Scientist: The target is a HipA N-terminal subdomain 1 domain-containing protein.

Target sequence: MRKAAVYSNQMLAGHLTENDDNTFTFVYDKEYLVSPGSDAISLTLPLRTEPYQNDTLFPFFFNMLSEGDNKAIQCRRLKIDENDFFGLLLATAGIDTIGAITVTKTT

Starting minibinder: QSELSKVFKAIYKELKKGDKPSKKLKKLYKKLKKVVKSKKYLSEQEKFVIDSFAQANPYMKNTKKYLRYKRKFLRNYKILKALQ

Predicted structure:
């Protein structure tokens, strides 16, 4: 199990977990949900208290990954399996994202 | 036939016109948001298409990042059409 903090404009928005069965969970932070002006991180992940569950990495986060030749170069340089989407997300989405959403490792 | 399919097609046509974002894309973002809110169910490929376009929105003034998400939208939309 690996867990990441998801930030929106440097405010903790929630947590993304890769479960031991290779499924994924996203849950909004309770303080984020009640904060004035908080927006959903994605149109496909509206604000709610219940966790989101998915068999694969959620499309919003998958879209943040590089594709094609850039993905292959990043994976070789970082020594990450091309199929380790969560690992690649943690390695590439922590500080380089301009869209105000960042993903950082917690464990 | 659906409202979501109509919005996707309008976005696709607008994106194909050129590399620079247009004011029409902002109107299409607002329409997409409304249509998505009214949906009880979205397929995984529909989510990919929605997110690709929505993720381009903050980068309207940054041509490199905008073009990156534009390419993702075009690819994800073609995949969606192939599944239908």
């Amino acid at each position: 199990m690996r867990k990441a903090a998801v930030y929106s404009n440097q405010m903790l928005a929630g947590h993304l977990t890769e479960n031991d069965d290779n499924t994924f969970t996203f849950v909004y932070d309770k303080e984020y949900l009640v904060s004035p002006g908080s927006d959903a991180i994605s149109l496909t992940l509206p604000l709610r208290t219940e966790p989101y569950q998915n068999d694969t990495l959620f499309p919003f986060f998958f879209n943040m990954l590089s594709e094609g030749d850039n993905k292959a170069i990043q994976c070789r340089r970082l020594k990450i399996d091309e199929n380790d989407f969560f690992g690649l997300l943690l390695a590439t989405a922590g500080i380089d994202t301009i869209g105000a959403i960042t993903v950082t490792k917690t464990t | 036939q659906s409202e979501l399919s109509k919005v996707f097609k309008a976005i696709y046509k607008e994106l194909k016109k050129g590399d620079k974002p247009s004011k029409k894309l902002k109107k299409l973002y607002k329409k997409l948001k409304k249509v998505v809110k009214s949906k009880k169910y979205l397929s995984e490929q529909e989510k990919f298409v929605i997110d690709s376009f929505a993720q381009a929105n903050p980068y309207m003034k940054n041509t490199k990042k905008y073009l990156r998400y534009k390419r993702k939208f075009l690819r994800n939309y073609k995949i969606l059409k192939a599944l239908q």

Colleague: Every structure and outcome here is a computed prediction, unconfirmed by experiment.

Scientist: The first round changes the binder by P58R. What happens to predicted affinity?

Colleague: It falls. P58, in helix 3, has no stable contact, while arginine hydrogen-bonds to the target's I41 backbone and packs against its I101. But binder S52 and Q55 lose their hydrogen bonds to target N63, and Q55 its bond to the target's F60 backbone. Those losses may outweigh the gains, and the starting design remains the baseline.

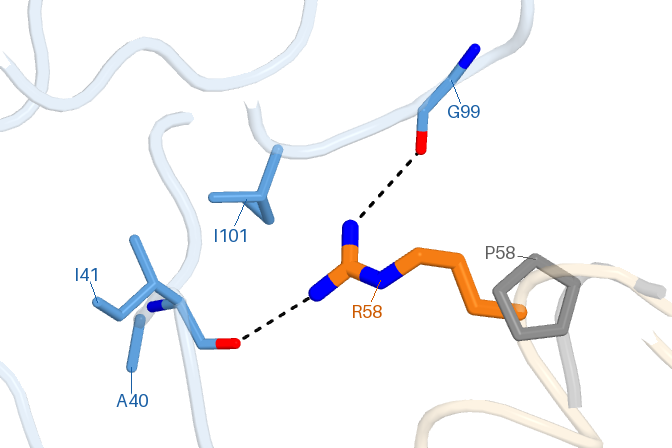
P58R near target I41 and I101, with the old side chain gray, the new one orange and target residues blue. Throughout, dashed lines are the polar contacts of just the one model drawn; the discussion ignores those that don't recur across predictions.

Scientist: Does L32F/K47E/Q55E make the modelled association less stable?

Colleague: Yes, much less, and no reliable pose emerges. In the baseline, L32 in helix 2 rests on target L43, K47 lies against target T44 and P59, and Q55 bonds to target F60 and N63. With all three altered, I can't single out a cause.

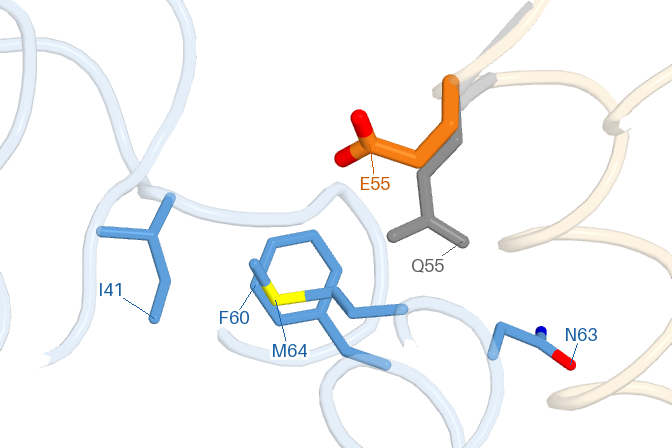
Q55E with target I41, F60, N63 and M64.

Scientist: Is Q55D alone predicted to bind more tightly than the baseline?

Colleague: No, less tightly. Aspartate is shorter and lacks glutamine's hydrogen-bond donor. It gives up the bonds to target F60 and N63 and only grazes target G99. Binder S52 and Y69 also lose hold of N63, so in this setting the change seems to loosen the whole patch.

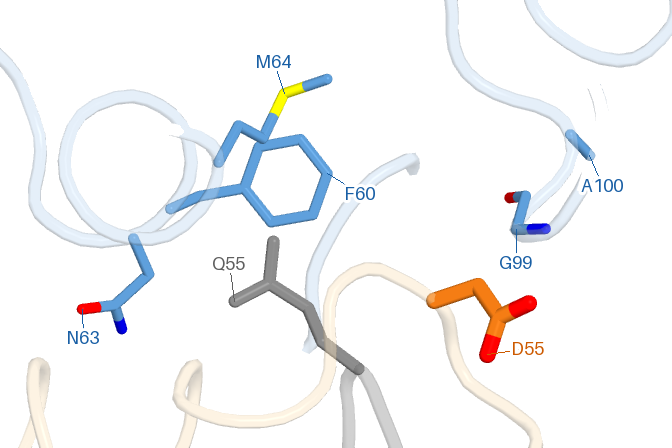
Q55D with target F60, N63, M64 and G99.

Scientist: Could Q55G/K65S/K72E boost predicted binding?

Colleague: No, it likely reduces it greatly, and the pose shifts. Glycine drops Q55's hydrogen bonds, and serine loses K65's faint contact with target D96 and I98. K72, in helix 4, bonds to the target's N63 and L65 backbone and forms a salt bridge with its E67. Glutamate instead puts like charges together, a plausible contributor.

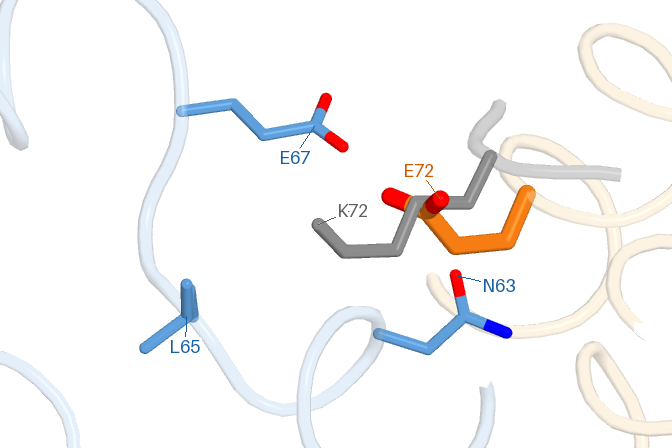
K72E with target N63, L65 and E67.

Scientist: How does predicted affinity respond to Q55I/K65L/Y69F?

Colleague: It drops. L65 gains a hydrophobic contact with target I98, but I55 and F69 make no lasting contacts, and binder S52 loses its bond to target N63. The new packing apparently can't make up for what is lost around N63.

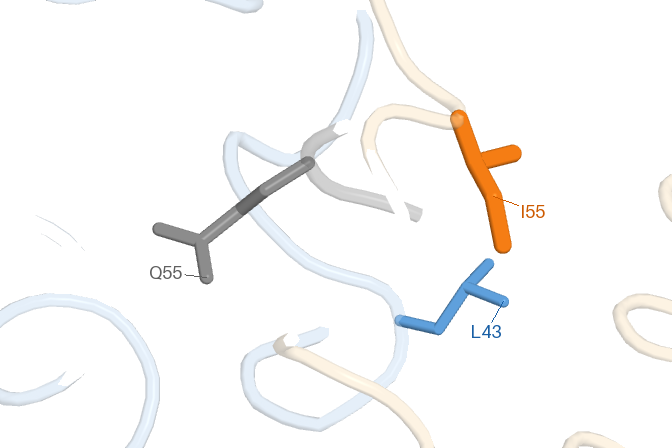
Q55I with target L43, the old binder laid onto the new pose.

Scientist: Is L32Y/S52D/R68I expected to destabilize the complex?

Colleague: Yes, severely, leaving no dependable pose. The changes enlarge the side chain on target L43, put a charge where S52 bonds to target N63, and replace an arginine that brushes target M64, L65 and S66. Any of them could be responsible.

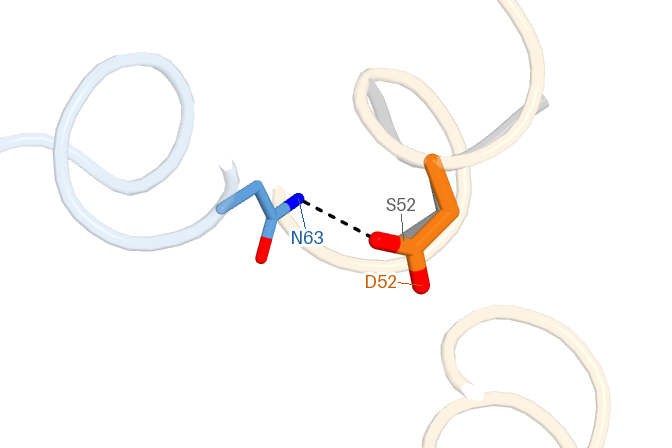
S52D beside target N63.

Scientist: Does K47F bind more tightly in the prediction?

Colleague: No, far less tightly, with no trustworthy placement on the target. Lysine's slender, flexible chain lies against target T44 and P59. A rigid ring may not fit there, or the charge may matter.

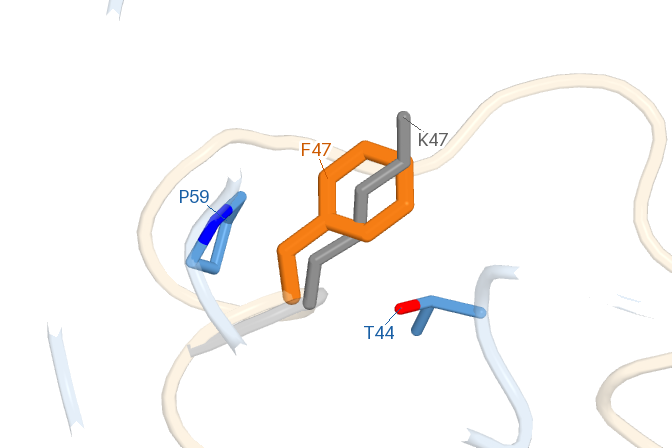
K47F with target T44 and P59.

Scientist: Might Y69F by itself strengthen modelled binding?

Colleague: No, it likely weakens it. Y69, in helix 4, sits against target N63, and phenylalanine doesn't keep that contact. Only the hydroxyl is removed, so it presumably helps seat the ring beside this polar residue.

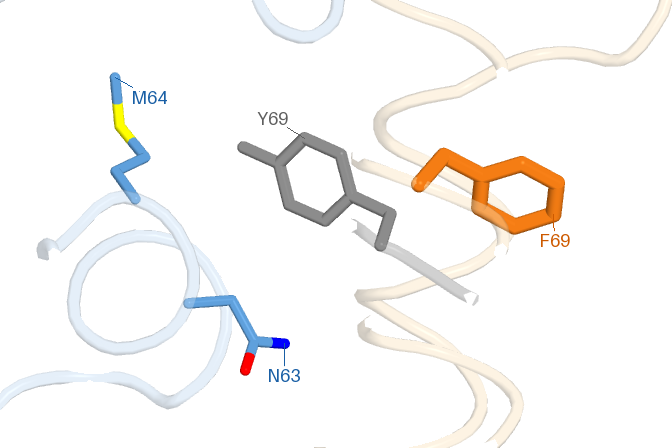
Y69F with target N63 and M64.

Scientist: Describe the effect of E44Y/Q55M/K65T on predicted affinity.

Colleague: It falls steeply. Y44 stays against target P59 and trades glutamate's hydrogen bond to target N54 for bonds to T56 and the L57 backbone. M55 nestles against target F60, N63 and M64 without glutamine's hydrogen bonds, and T65 has no consistent partner. These contacts don't readily explain so large a fall.

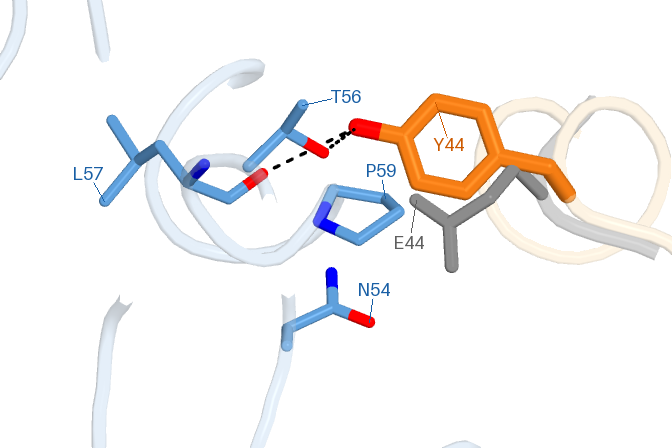
E44Y with target N54, T56, L57 and P59.

Scientist: Does D51Y make the computed association less stable?

Colleague: Yes, far less, and no convincing pose remains. D51, in the middle of helix 3, hydrogen-bonds to target S42, T44 and the F60 backbone. A compact carboxylate can accept several such bonds at once, which a bulky tyrosine probably can't reproduce.

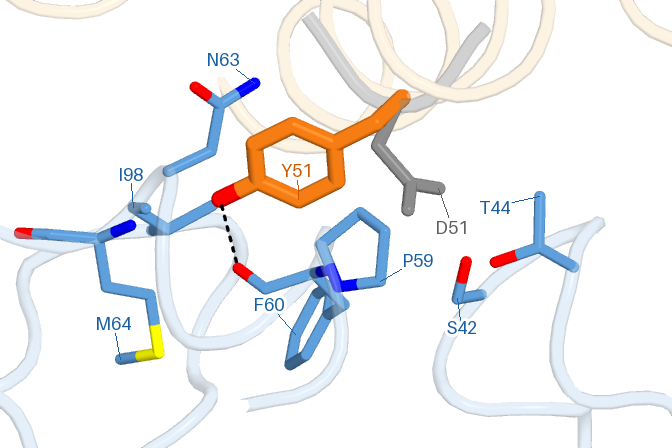
D51Y with target S42, T44, P59 and F60.

Scientist: Is R68F predicted to bind more tightly than the baseline?

Colleague: Yes, more tightly. Where arginine in helix 4 only skims target M64, L65 and S66, phenylalanine packs against all three. Binder Y69 also gains contact with M64, and binder N76 a hydrogen bond to target N63. A flat, nonpolar ring seems to suit this stretch and settle the helix against it. R68F becomes the baseline.

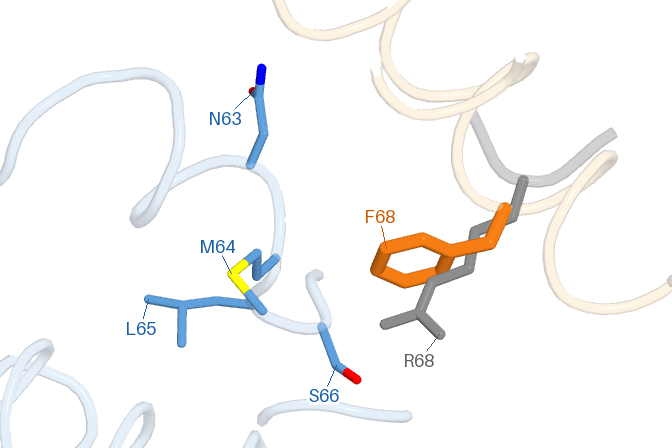
R68F with target N63, M64, L65 and S66.

Scientist: On that baseline, could Q55D/P58R/R75K boost predicted binding?

Colleague: Yes, it likely does. D55 gives up glutamine's hydrogen bonds and just grazes target F60, but R58 reaches the target's I41 backbone and I101. Binder Y59 gains a bond to the I101 backbone, while binder A54 leaves target L43. K75 keeps arginine's salt bridge to target E67.

Q55D and P58R each lowered predicted affinity alone, so context evidently matters. They may accommodate each other, or depend on F68 or K75. All three changes join the baseline.

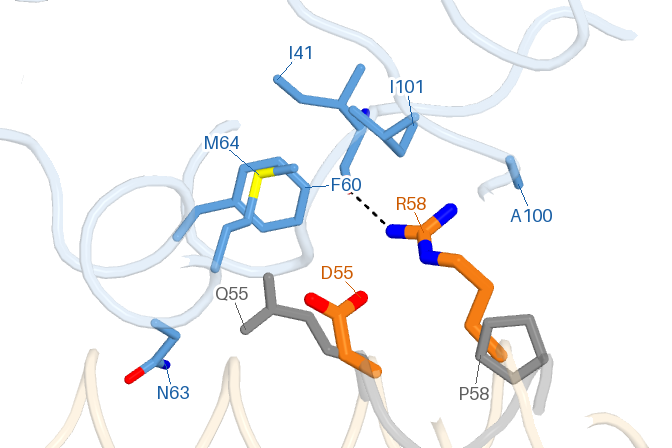
Q55D and P58R with target I41, F60, N63 and I101.

Scientist: What does F68K do to predicted affinity?

Colleague: It lowers it. Lysine hydrogen-bonds to the target's M64 backbone but loses the ring's packing across M64, L65 and S66. Binder N76 also loses its bond to target N63. With both lysine and arginine trailing phenylalanine, broad packing appears more useful here than a flexible, charged chain. F68 stays.

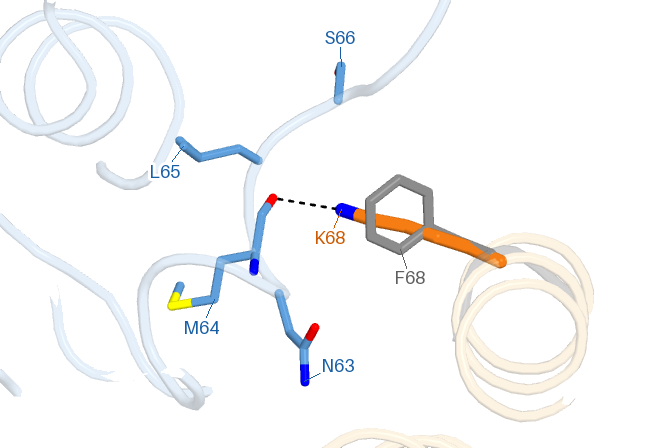
F68K with target N63, M64, L65 and S66.

Scientist: Is the modelled complex less stable with L32I/E44Y/K47S?

Colleague: Yes, much less. I32 hardly reaches target L43, and S47 keeps target P59 but loses T44. Binder I50 loses contact with T44 too, and binder D51 its hydrogen bond there. Y44 adds bonds to target T56 and the L57 backbone, yet the loosening around T44 may count for more.

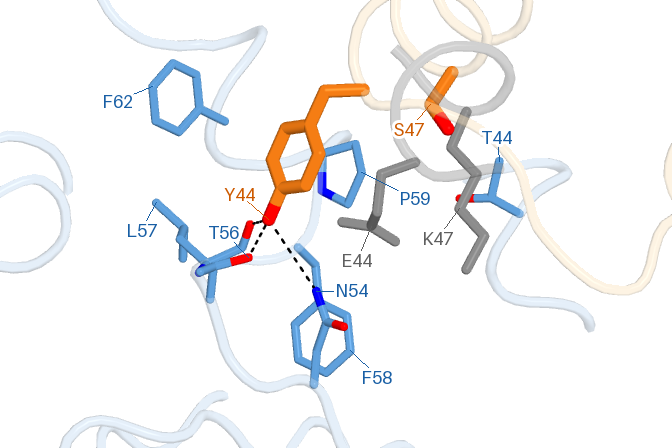
E44Y and K47S with target T44, N54, T56, L57 and P59.

Scientist: Would K26S/S38G/D55S be expected to bind more tightly?

Colleague: No, about as tightly. Positions 26 and 38, in helix 2, have no regular target contact before or after, and serine at 55 only brushes target F60, as aspartate does. That suggests the carboxylate adds little. The baseline is unchanged.

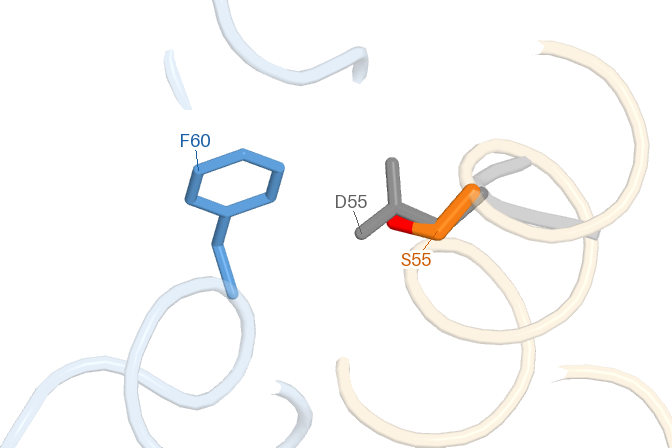
D55S beside target F60.

Scientist: Could L32M/K72V/K75E improve predicted binding?

Colleague: No, it likely reduces it sharply. M32 scarcely meets target L43. V72 rests on target N63 but can't make lysine's backbone hydrogen bonds, and both salt bridges to target E67 vanish, with E75 only skimming target N70. Binder R58 and Y59 also let go of target I101. Lost charge pairing is a plausible cause, though it isn't isolated.

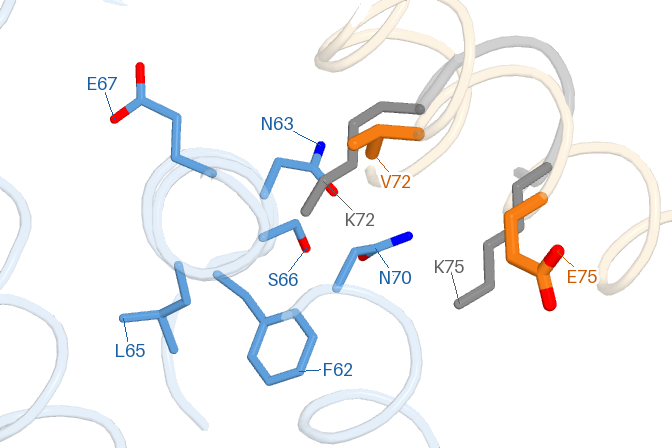
K72V and K75E with target N63, L65, E67 and N70.

Scientist: Which design is best overall?

Colleague: The one carrying Q55D/P58R/R68F/R75K. It is predicted to bind far better than the start, with a confidently modelled interface.

Final sequence: QSELSKVFKAIYKELKKGDKPSKKLKKLYKKLKKVVKSKKYLSEQEKFVIDSFADANRYMKNTKKYLFYKRKFLKNYKILKALQ

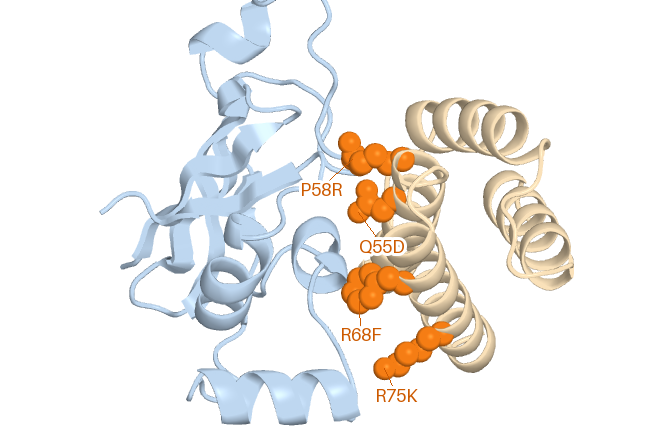
The final complex, with the target pale blue, the binder pale orange and side chains that differ from the start as orange spheres.

Scientist: So what does this target want from a binder?

Colleague: The predictions favor a helix 3 anchored by a compact hydrogen-bond acceptor, D51, at target S42, T44 and F60. Around it, binder K47 and F48 lie against target P59, and E44 bonds to target N54. Binder Y29, L32, K33 and I50 surround target L43 with nonpolar surface. R58 and Y59 extend the interface to target I101, though R58 is favored only alongside the other retained changes, where a small residue suffices at 55.

On helix 4, they favor an aromatic ring at 68 against target M64 through S66, tyrosine at 69 beside target N63, and positive charges at 72 and 75 facing target E67. They disfavor bulky rings at 47 and 51, lysine or arginine at 68, and removing Y69's hydroxyl. Acidic residues near target E67 and replacements for binder L32 or E44 also look risky, though that evidence comes only from combined changes.